Binding an exposed strand edge on a VOC domain-containing protein

How does a small helical protein grip the edge of a beta strand? The backbone there needs hydrogen-bond partners, the greasy side chains beside it need covering, and the charges around the rim need suitable neighbours. That is the problem at our site, on a VOC domain-containing protein from Oceanospirillaceae.

Here is the target: MDSPMSSSHYKPNHVPQLTPCLTVEEPEKSINFYELAFGFETIGNPIVKEGLVIFAEMFCLEARIMIQRQGSFSSISQTPKQIGTQQGIGIYLYIPDIESHFERAQSCGATILSELIDTFWGDQIYTAKDLDGYLWTFAQKISDPNAIDEDIAFTDMWPQEVLIQDE

And here is the starting minibinder, 83 residues long: SERKYIDLDEVFEEASESSEAAGRVFKRLIDDDDMPPAMQRAWRDVYEYYEELSEEGDDDGIDELVRRLAESDDFFAVLDALR

Backbone model:
Amino acid sequence: MDSPMSSSHYKPNHVPQLTPCLTVEEPEKSINFYELAFGFETIGNPIVKEGLVIFAEMFCLEARIMIQRQGSFSSISQTPKQIGTQQGIGIYLYIPDIESHFERAQSCGATILSELIDTFWGDQIYTAKDLDGYLWTFAQKISDPNAIDEDIAFTDMWPQEVLIQDE
Amino acid sequence: SERKYIDLDEVFEEASESSEAAGRVFKRLIDDDDMPPAMQRAWRDVYEYYEELSEEGDDDGIDELVRRLAESDDFFAVLDALR
Repeated sequence: MDSPMSSSHYKPNHVPQLTPCLTVEEPEKSINFYELAFGFETIGNPIVKEGLVIFAEMFCLEARIMIQRQGSFSSISQTPKQIGTQQGIGIYLYIPDIESHFERAQSCGATILSELIDTFWGDQIYTAKDLDGYLWTFAQKISDPNAIDEDIAFTDMWPQEVLIQDE
Repeated sequence: SERKYIDLDEVFEEASESSEAAGRVFKRLIDDDDMPPAMQRAWRDVYEYYEELSEEGDDDGIDELVRRLAESDDFFAVLDALR
């Protein structure tokens, strides 16, 4: 039968088309951190092999991430913490109450790289690193465009390790 | 911790008991509401390959599939090597 011709079912319903997969050193700790600090929840049950979590999937509202143990699934990926720099990608995530999210992340031990700031493109943001050094930018759209502070320097909007430094 | 897990060591130990047990295990994995959705496709591919082996009566092939899955955490590489 020609079932491949009905490609309209290319993904499960209510699953986003794009899901980042993060390689982490200790998924057990990362799952707890993403739950407590960033407000994620697990989808299903994490997968264990030889007493170690090797895979988990998590969500925050409409967003999803996958988490895999470094060295599992034939992966040779290294973390930003191990390399000492970012790998050219970061996560920009919209959330509905960024002030509460920021306070929660800070109180749960996230490494805060930039406190809450209003950007010129209309978002209030803050930036943080997770346990493996991945960069997260959390954002909430600014409802009153007249409240945007155009005096904020561009370099105050990003953590220093992702900016070109003056020599 | 109170977090539940899917323990692949227990899964593959059960699957190694017989060719019929392997089939029950693989079908359970694809029907498991607690399986992370990102992994469900991999288990469907495993079950499809099991069904091919079972229809041919290839119990040695089923034993090798289960053994390799138990020894590896990369099911995609296992299937690529066997198919």

All structures and binding effects here are computational predictions, with no experiments behind them.

At the start, binder Ile6 and Leu8 pair their backbone with the target's Pro46 to Val48 stretch, flanked by binder Arg3, Tyr5 and Asp9. Binder Asp34 makes a backbone hydrogen bond with target Asn45, while binder Pro36 to Met39 cover a hydrophobic patch around target Phe55. Binder Asp73 and Asp74 hold the target's Ser72 to Ser74 loop. Each mutant is built on the current lead and compared with it, and every substitution is in the binder.

We begin with Asp34Phe and Met35Arg, in the loop before helix 3, and the mutant ranks lower. The backbone bond to target Asn45 disappears, and both new residues only graze target Phe73. The binder shifts, gaining some packing through helix 3 but pulling its Pro36 off target Asn45 and Ile47, apparently a poor exchange.

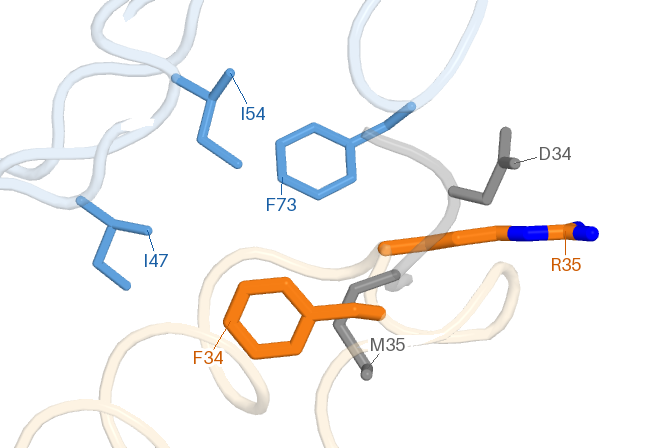
Asp34Phe and Met35Arg, with the old binder overlaid on the new pose, show old side chains in gray, new ones in orange, and target Ile47, Ile54 and Phe73 in blue. These views use one predicted model apiece and draw its polar contacts as dashes; the discussion ignores those that don't recur across predictions.

With Lys4Ser and Asp9Glu, predicted affinity falls. Position 4, in the N-terminal loop, hardly touches the target either way. In helix 1, Glu9 keeps the aspartate's hydrogen bond to the backbone of target Glu50, but its longer side chain brings the negative charges close, so repulsion is a plausible cause.

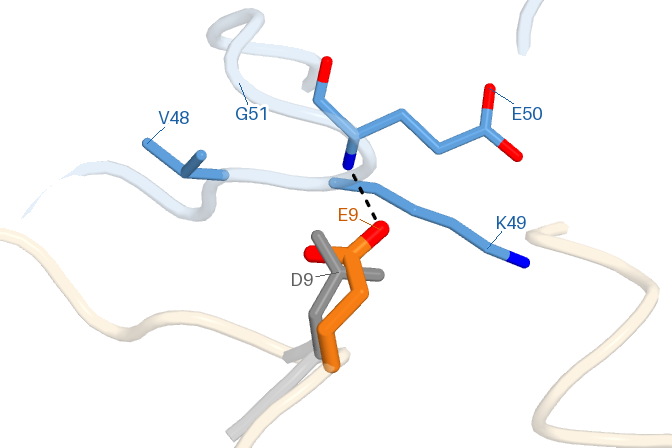
Asp9Glu is shown with target Val48, Lys49, Glu50 and Gly51.

Next come Tyr5Glu and Leu69Ile, which underperform badly in silico. Tyr5, in the N-terminal loop, lies against target Pro46, Val48 and Val53, whereas Leu69 in helix 4 just brushes target Lys49. A carboxylate would suit that nonpolar patch poorly, but the mutant cannot be placed reliably, so we have no new contacts to inspect.

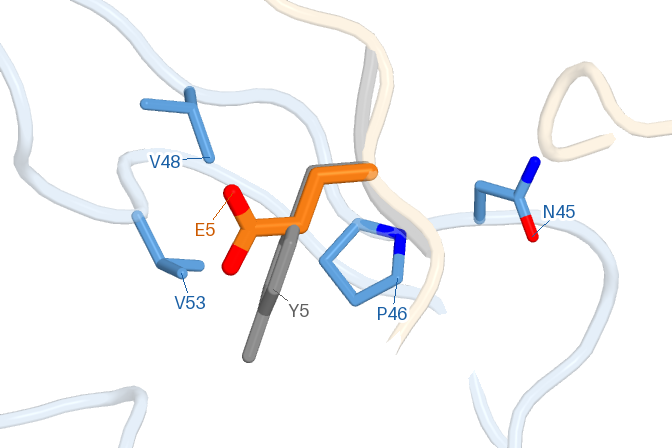
Tyr5Glu appears with target Asn45, Pro46, Val48 and Val53.

The charge reversals Lys4Glu and Glu52Arg are predicted to be harmless, though no improvement, and we leave them behind. Residue 4 still only skims target Asn45 and Pro46, and residue 52 in helix 3 has no lasting contact. Charge seems to matter little at these positions.

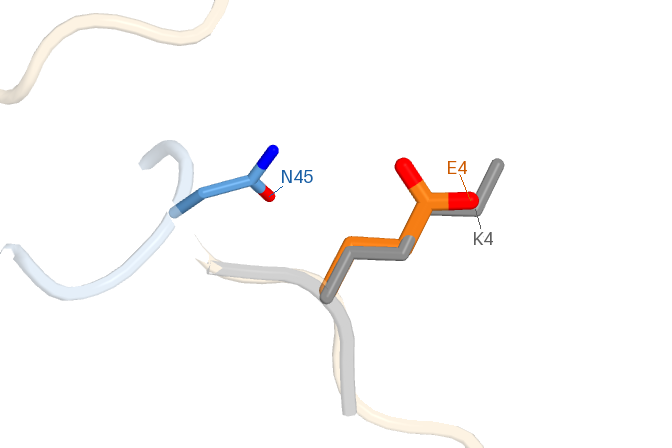
Lys4Glu is drawn beside target Asn45.

Now take Arg3Thr with Asp34Thr, a pair that ranks lower. From the N-terminal loop, Arg3 forms a salt bridge with target Glu35, hydrogen-bonds to Asn32 and rests on Pro46. The short threonine does none of this. Thr34 keeps its backbone bond and adds a hydrogen bond to target Asn45, so position 3 is the likelier problem.

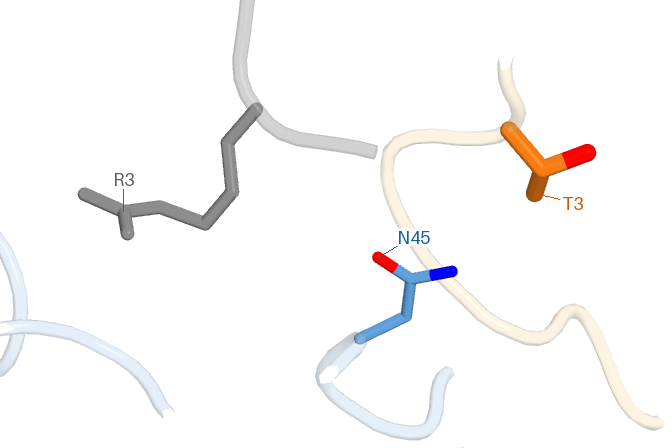
Arg3Thr is shown near target Asn45, with the old binder laid onto the new pose.

When we combine Ile6Met and Pro36Leu, predicted affinity falls steeply. Met6 preserves the backbone pairing, but Leu36 gives up the loop proline's seat on target Asn45, Ile47 and Phe55. The binder moves, and despite new contacts elsewhere, its Asp34 releases target Asn45. Proline's compact ring may both fit this surface and shape the loop.

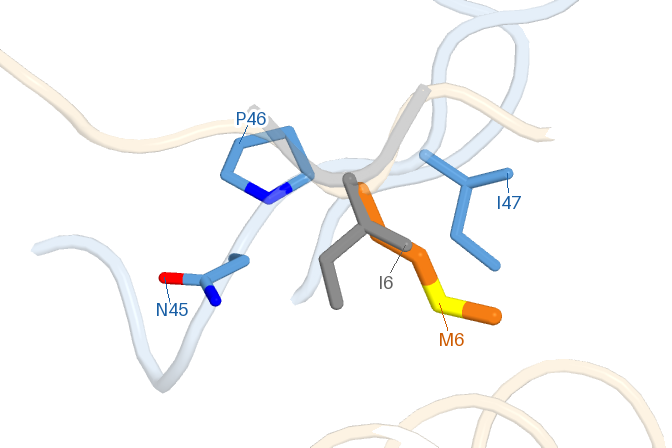
Ile6Met appears alongside target Asn45, Pro46 and Ile47.

Val11Ile in helix 1 and Ser18Gly in the following loop outperform the starting design in silico, giving us a new current lead. Neither position holds the target, before or after. Elsewhere, target Lys49 gains a salt bridge from binder Asp9 and packing from binder Asp73, which suggests an indirect effect through the binder's fold.

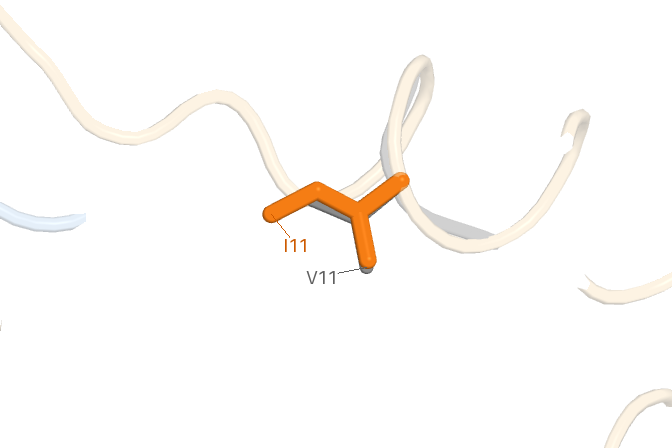
Val11Ile is shown with no target residue close enough to draw.

Adding Trp43Phe in helix 3 and Ser72Asn in the loop after helix 4 is predicted to be helpful, and both carry forward. Residue 43 makes no steady contact, and residue 72 still only grazes target Lys49. Binder Arg41, Asp73 and Asp74 gain packing on target Pro12, Phe73 and Ser74 respectively, while binder Asp9 loses its salt bridge and Asp34 its packing. These mixed changes offer no clear explanation.

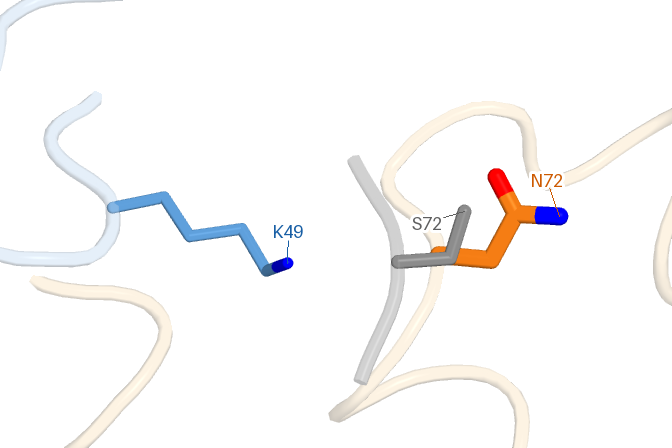
The binder's Ser72Asn is drawn with target Lys49.

With Ser19Pro and Leu29Ala, both in helix 2, predicted affinity rises, and this mutant becomes the current lead. Neither site engages the target directly. Binder Asp9 recovers its salt bridge to target Lys49, and binder Met39 leaves target Phe73. Proline often suits the start of a helix and may steady this one, but we cannot divide the credit.

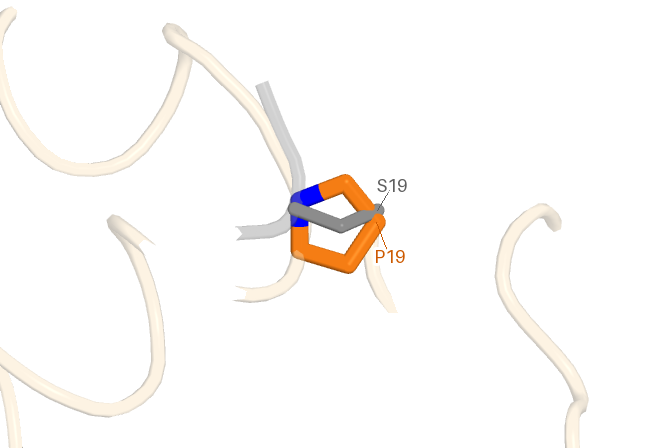
Ser19Pro appears without target residues, none being near enough to draw.

Tyr5Phe together with Pro36Lys ranks far lower. No trustworthy complex emerges, so we can reason only from the old contacts, both on largely hydrophobic surfaces. Phenylalanine removes just a hydroxyl, whereas lysine puts a flexible, charged chain where proline meets target Ile47 and Phe55. Lysine looks more disruptive, although either could contribute.

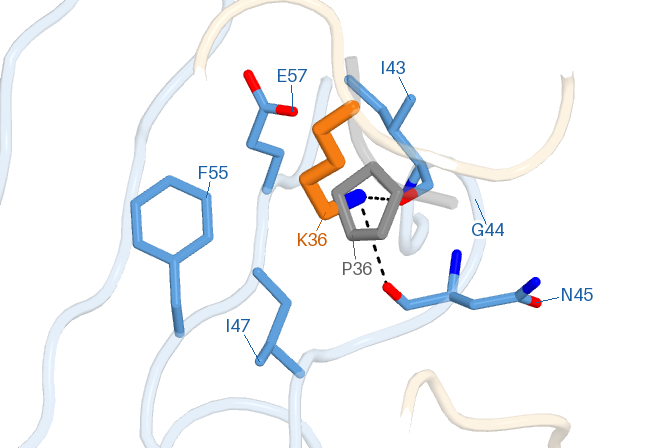
Pro36Lys is shown among target residues including Asn45, Ile47, Phe55 and Glu57.

The mutant carrying Lys4Arg and Asp73Gly underperforms in silico. Position 4 stays marginal. In the current lead, loop residue Asp73 nestles among target Lys49, Ile54, Ser72 and Phe73, hydrogen-bonding to Ser72 and the Phe73 backbone. Glycine has no side chain to do this, and binder Asp74 also loses packing, which probably explains the drop.

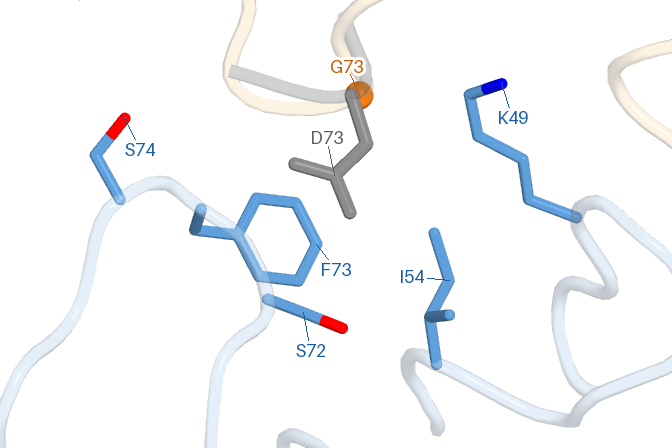
Asp73Gly appears with target Lys49, Ile54, Ser72, Phe73 and Ser74.

Asp34Val and Met35Ala are predicted to be harmful together. Val34 retains the backbone bond to target Asn45, and residue 35 remains peripheral, though binder Asp73 slips off target Lys49. The local contacts explain little. Perhaps a branched valine, or the missing methionine bulk, alters the loop's preferred shape.

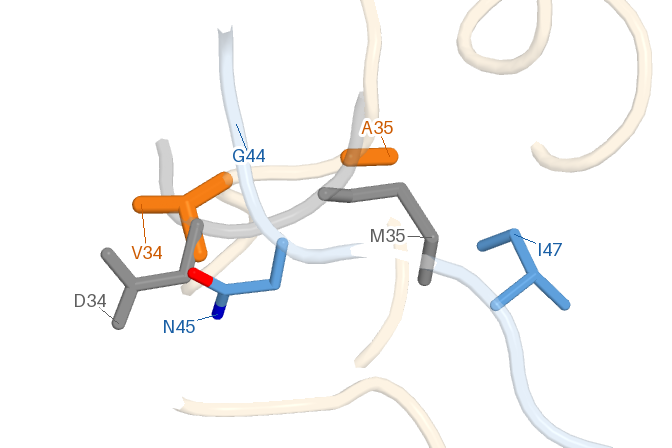
Asp34Val and Met35Ala are drawn beside target Gly44, Asn45 and Ile47.

For Leu8Tyr in helix 1 plus Pro36Ser, predicted affinity falls. Tyr8 keeps leucine's contacts and also reaches target Lys49. Ser36, however, only skims the patch that proline covers, and target Lys49 loses its bonds to binder Asp9 and Ala70. Losing proline is a likely cost, consistent with the leucine and lysine mutants, but tyrosine may share the blame.

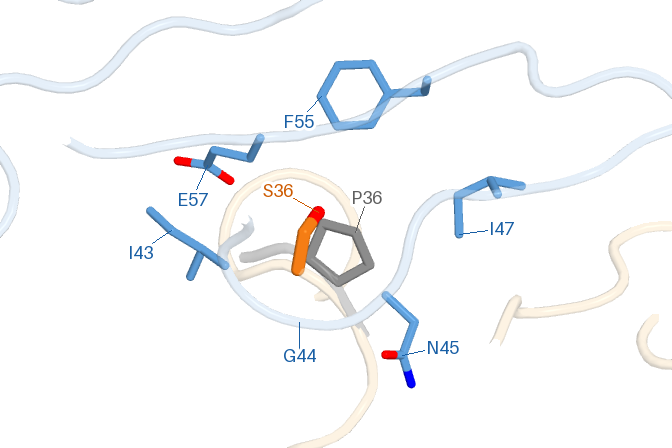
Pro36Ser is shown with target residues including Ile43, Asn45, Ile47 and Phe55.

Asp34Glu with Glu71Gln ranks about level, so the current lead stays. Glu34 maintains the backbone bond to target Asn45, and residue 71 in helix 4 gives up only a glancing touch on target Lys49. A bond made through the backbone can apparently accommodate a longer acidic side chain.

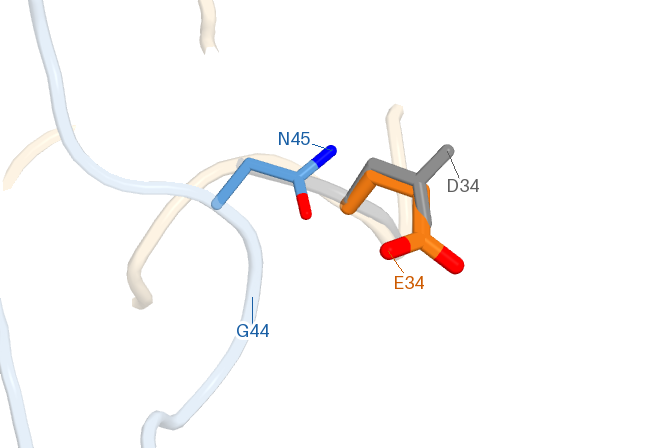
Asp34Glu appears next to target Gly44 and Asn45.

Glu17Gln in helix 1 and Asp60Glu in helix 4 leave predicted affinity essentially unchanged and are not kept. Both are mild changes at positions with no stable target contact. Binder Asp73 loses its hydrogen bond to target Ser72, suggesting that this particular bond is dispensable.

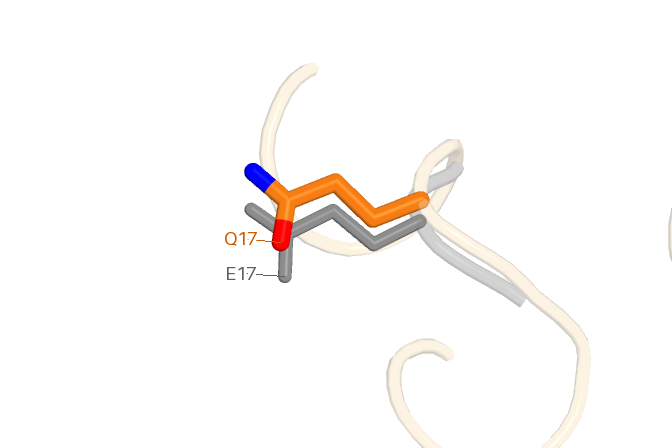
Glu17Gln is shown with no target residue within drawing distance.

Arg3Ser and Asp7Glu, both in the N-terminal loop, underperform in silico. Ser3 finds a backbone hydrogen bond with target Asn45, and Glu7 now leans on target Val48. These gains seem too small to replace arginine's hold on target Asn32, Glu35 and Pro46. Binder Asp73 also loses its bond to target Ser72.

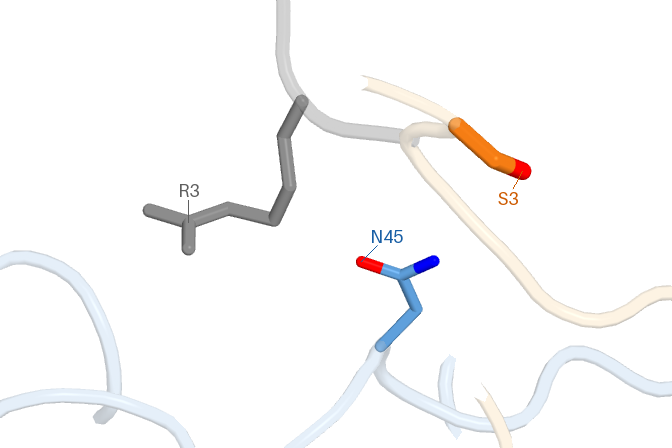
Arg3Ser is drawn near target Asn45, with the old binder superimposed on the new pose.

Arg3Glu with Asp73Lys is predicted to be very harmful. Glu3 loses all of arginine's contacts, as we might expect for an acid replacing the partner of target Glu35. Lys73 still touches target Ser72, but its amine cannot accept hydrogen bonds as aspartate does. Separate anchors appear to weaken at once.

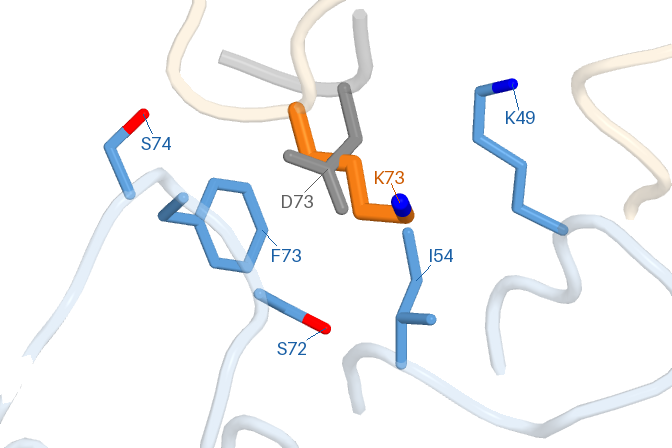
Asp73Lys is shown with target Lys49, Ile54, Ser72, Phe73 and Ser74.

Pair Arg3Thr with Asp73Ile, and the mutant ranks far lower. Thr3 again makes no lasting contact. Ile73 lies against target Ile54 and Phe73 but forms none of aspartate's hydrogen bonds. Hydrophobic packing, even with an added bond from binder Asp34 to target Asn45, seems unable to cover the combined losses.

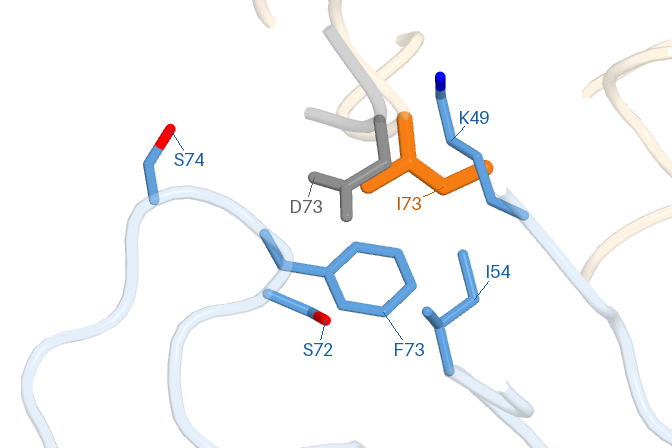
Asp73Ile appears among target Lys49, Ile54, Ser72, Phe73 and Ser74.

Our best design overall therefore carries Val11Ile, Ser18Gly, Ser19Pro, Leu29Ala, Trp43Phe and Ser72Asn. It ranks far higher than the start, and its interface is predicted with confidence.

Its sequence is: SERKYIDLDEIFEEASEGPEAAGRVFKRAIDDDDMPPAMQRAFRDVYEYYEELSEEGDDDGIDELVRRLAENDDFFAVLDALR

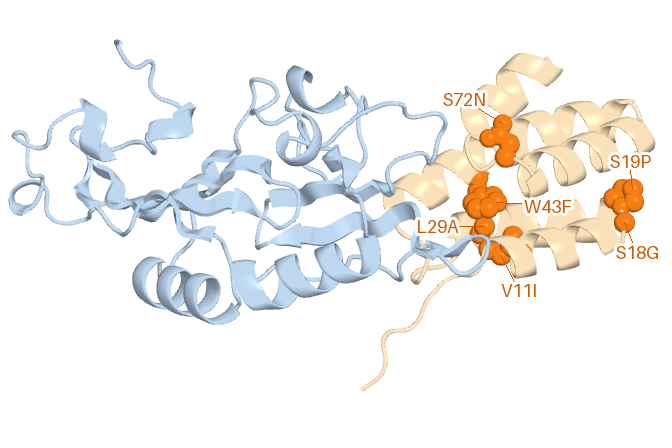
The whole final complex shows the target in pale blue, the binder in pale orange, and side chains that differ from the start as orange spheres.

So what does this target want? The predictions favor keeping the original interface residues and adjusting the scaffold behind them, since every retained substitution lies where there is little or no direct contact. Because the substitutions come in pairs, the preferences at single positions remain inferences.

Along the strand edge, they favor hydrophobic residues like binder Ile6 and Leu8 with their backbone pairing intact, Tyr5 on the nonpolar patch, and a short acid at position 9 for target Lys49. Over target Ile47 and Phe55, they favor binder Pro36 followed by nonpolar Pro37, Ala38 and Met39, with either acid at position 34. At the rim, they favor binder Arg3 reaching target Glu35, and binder Asp73 and Asp74 hydrogen-bonding to the serine-containing loop.

The same predictions argue against replacing binder Pro36, putting charge on the hydrophobic patches, extending an acid toward target Glu50, or giving up the polar anchors at binder positions 3 and 73, especially both together.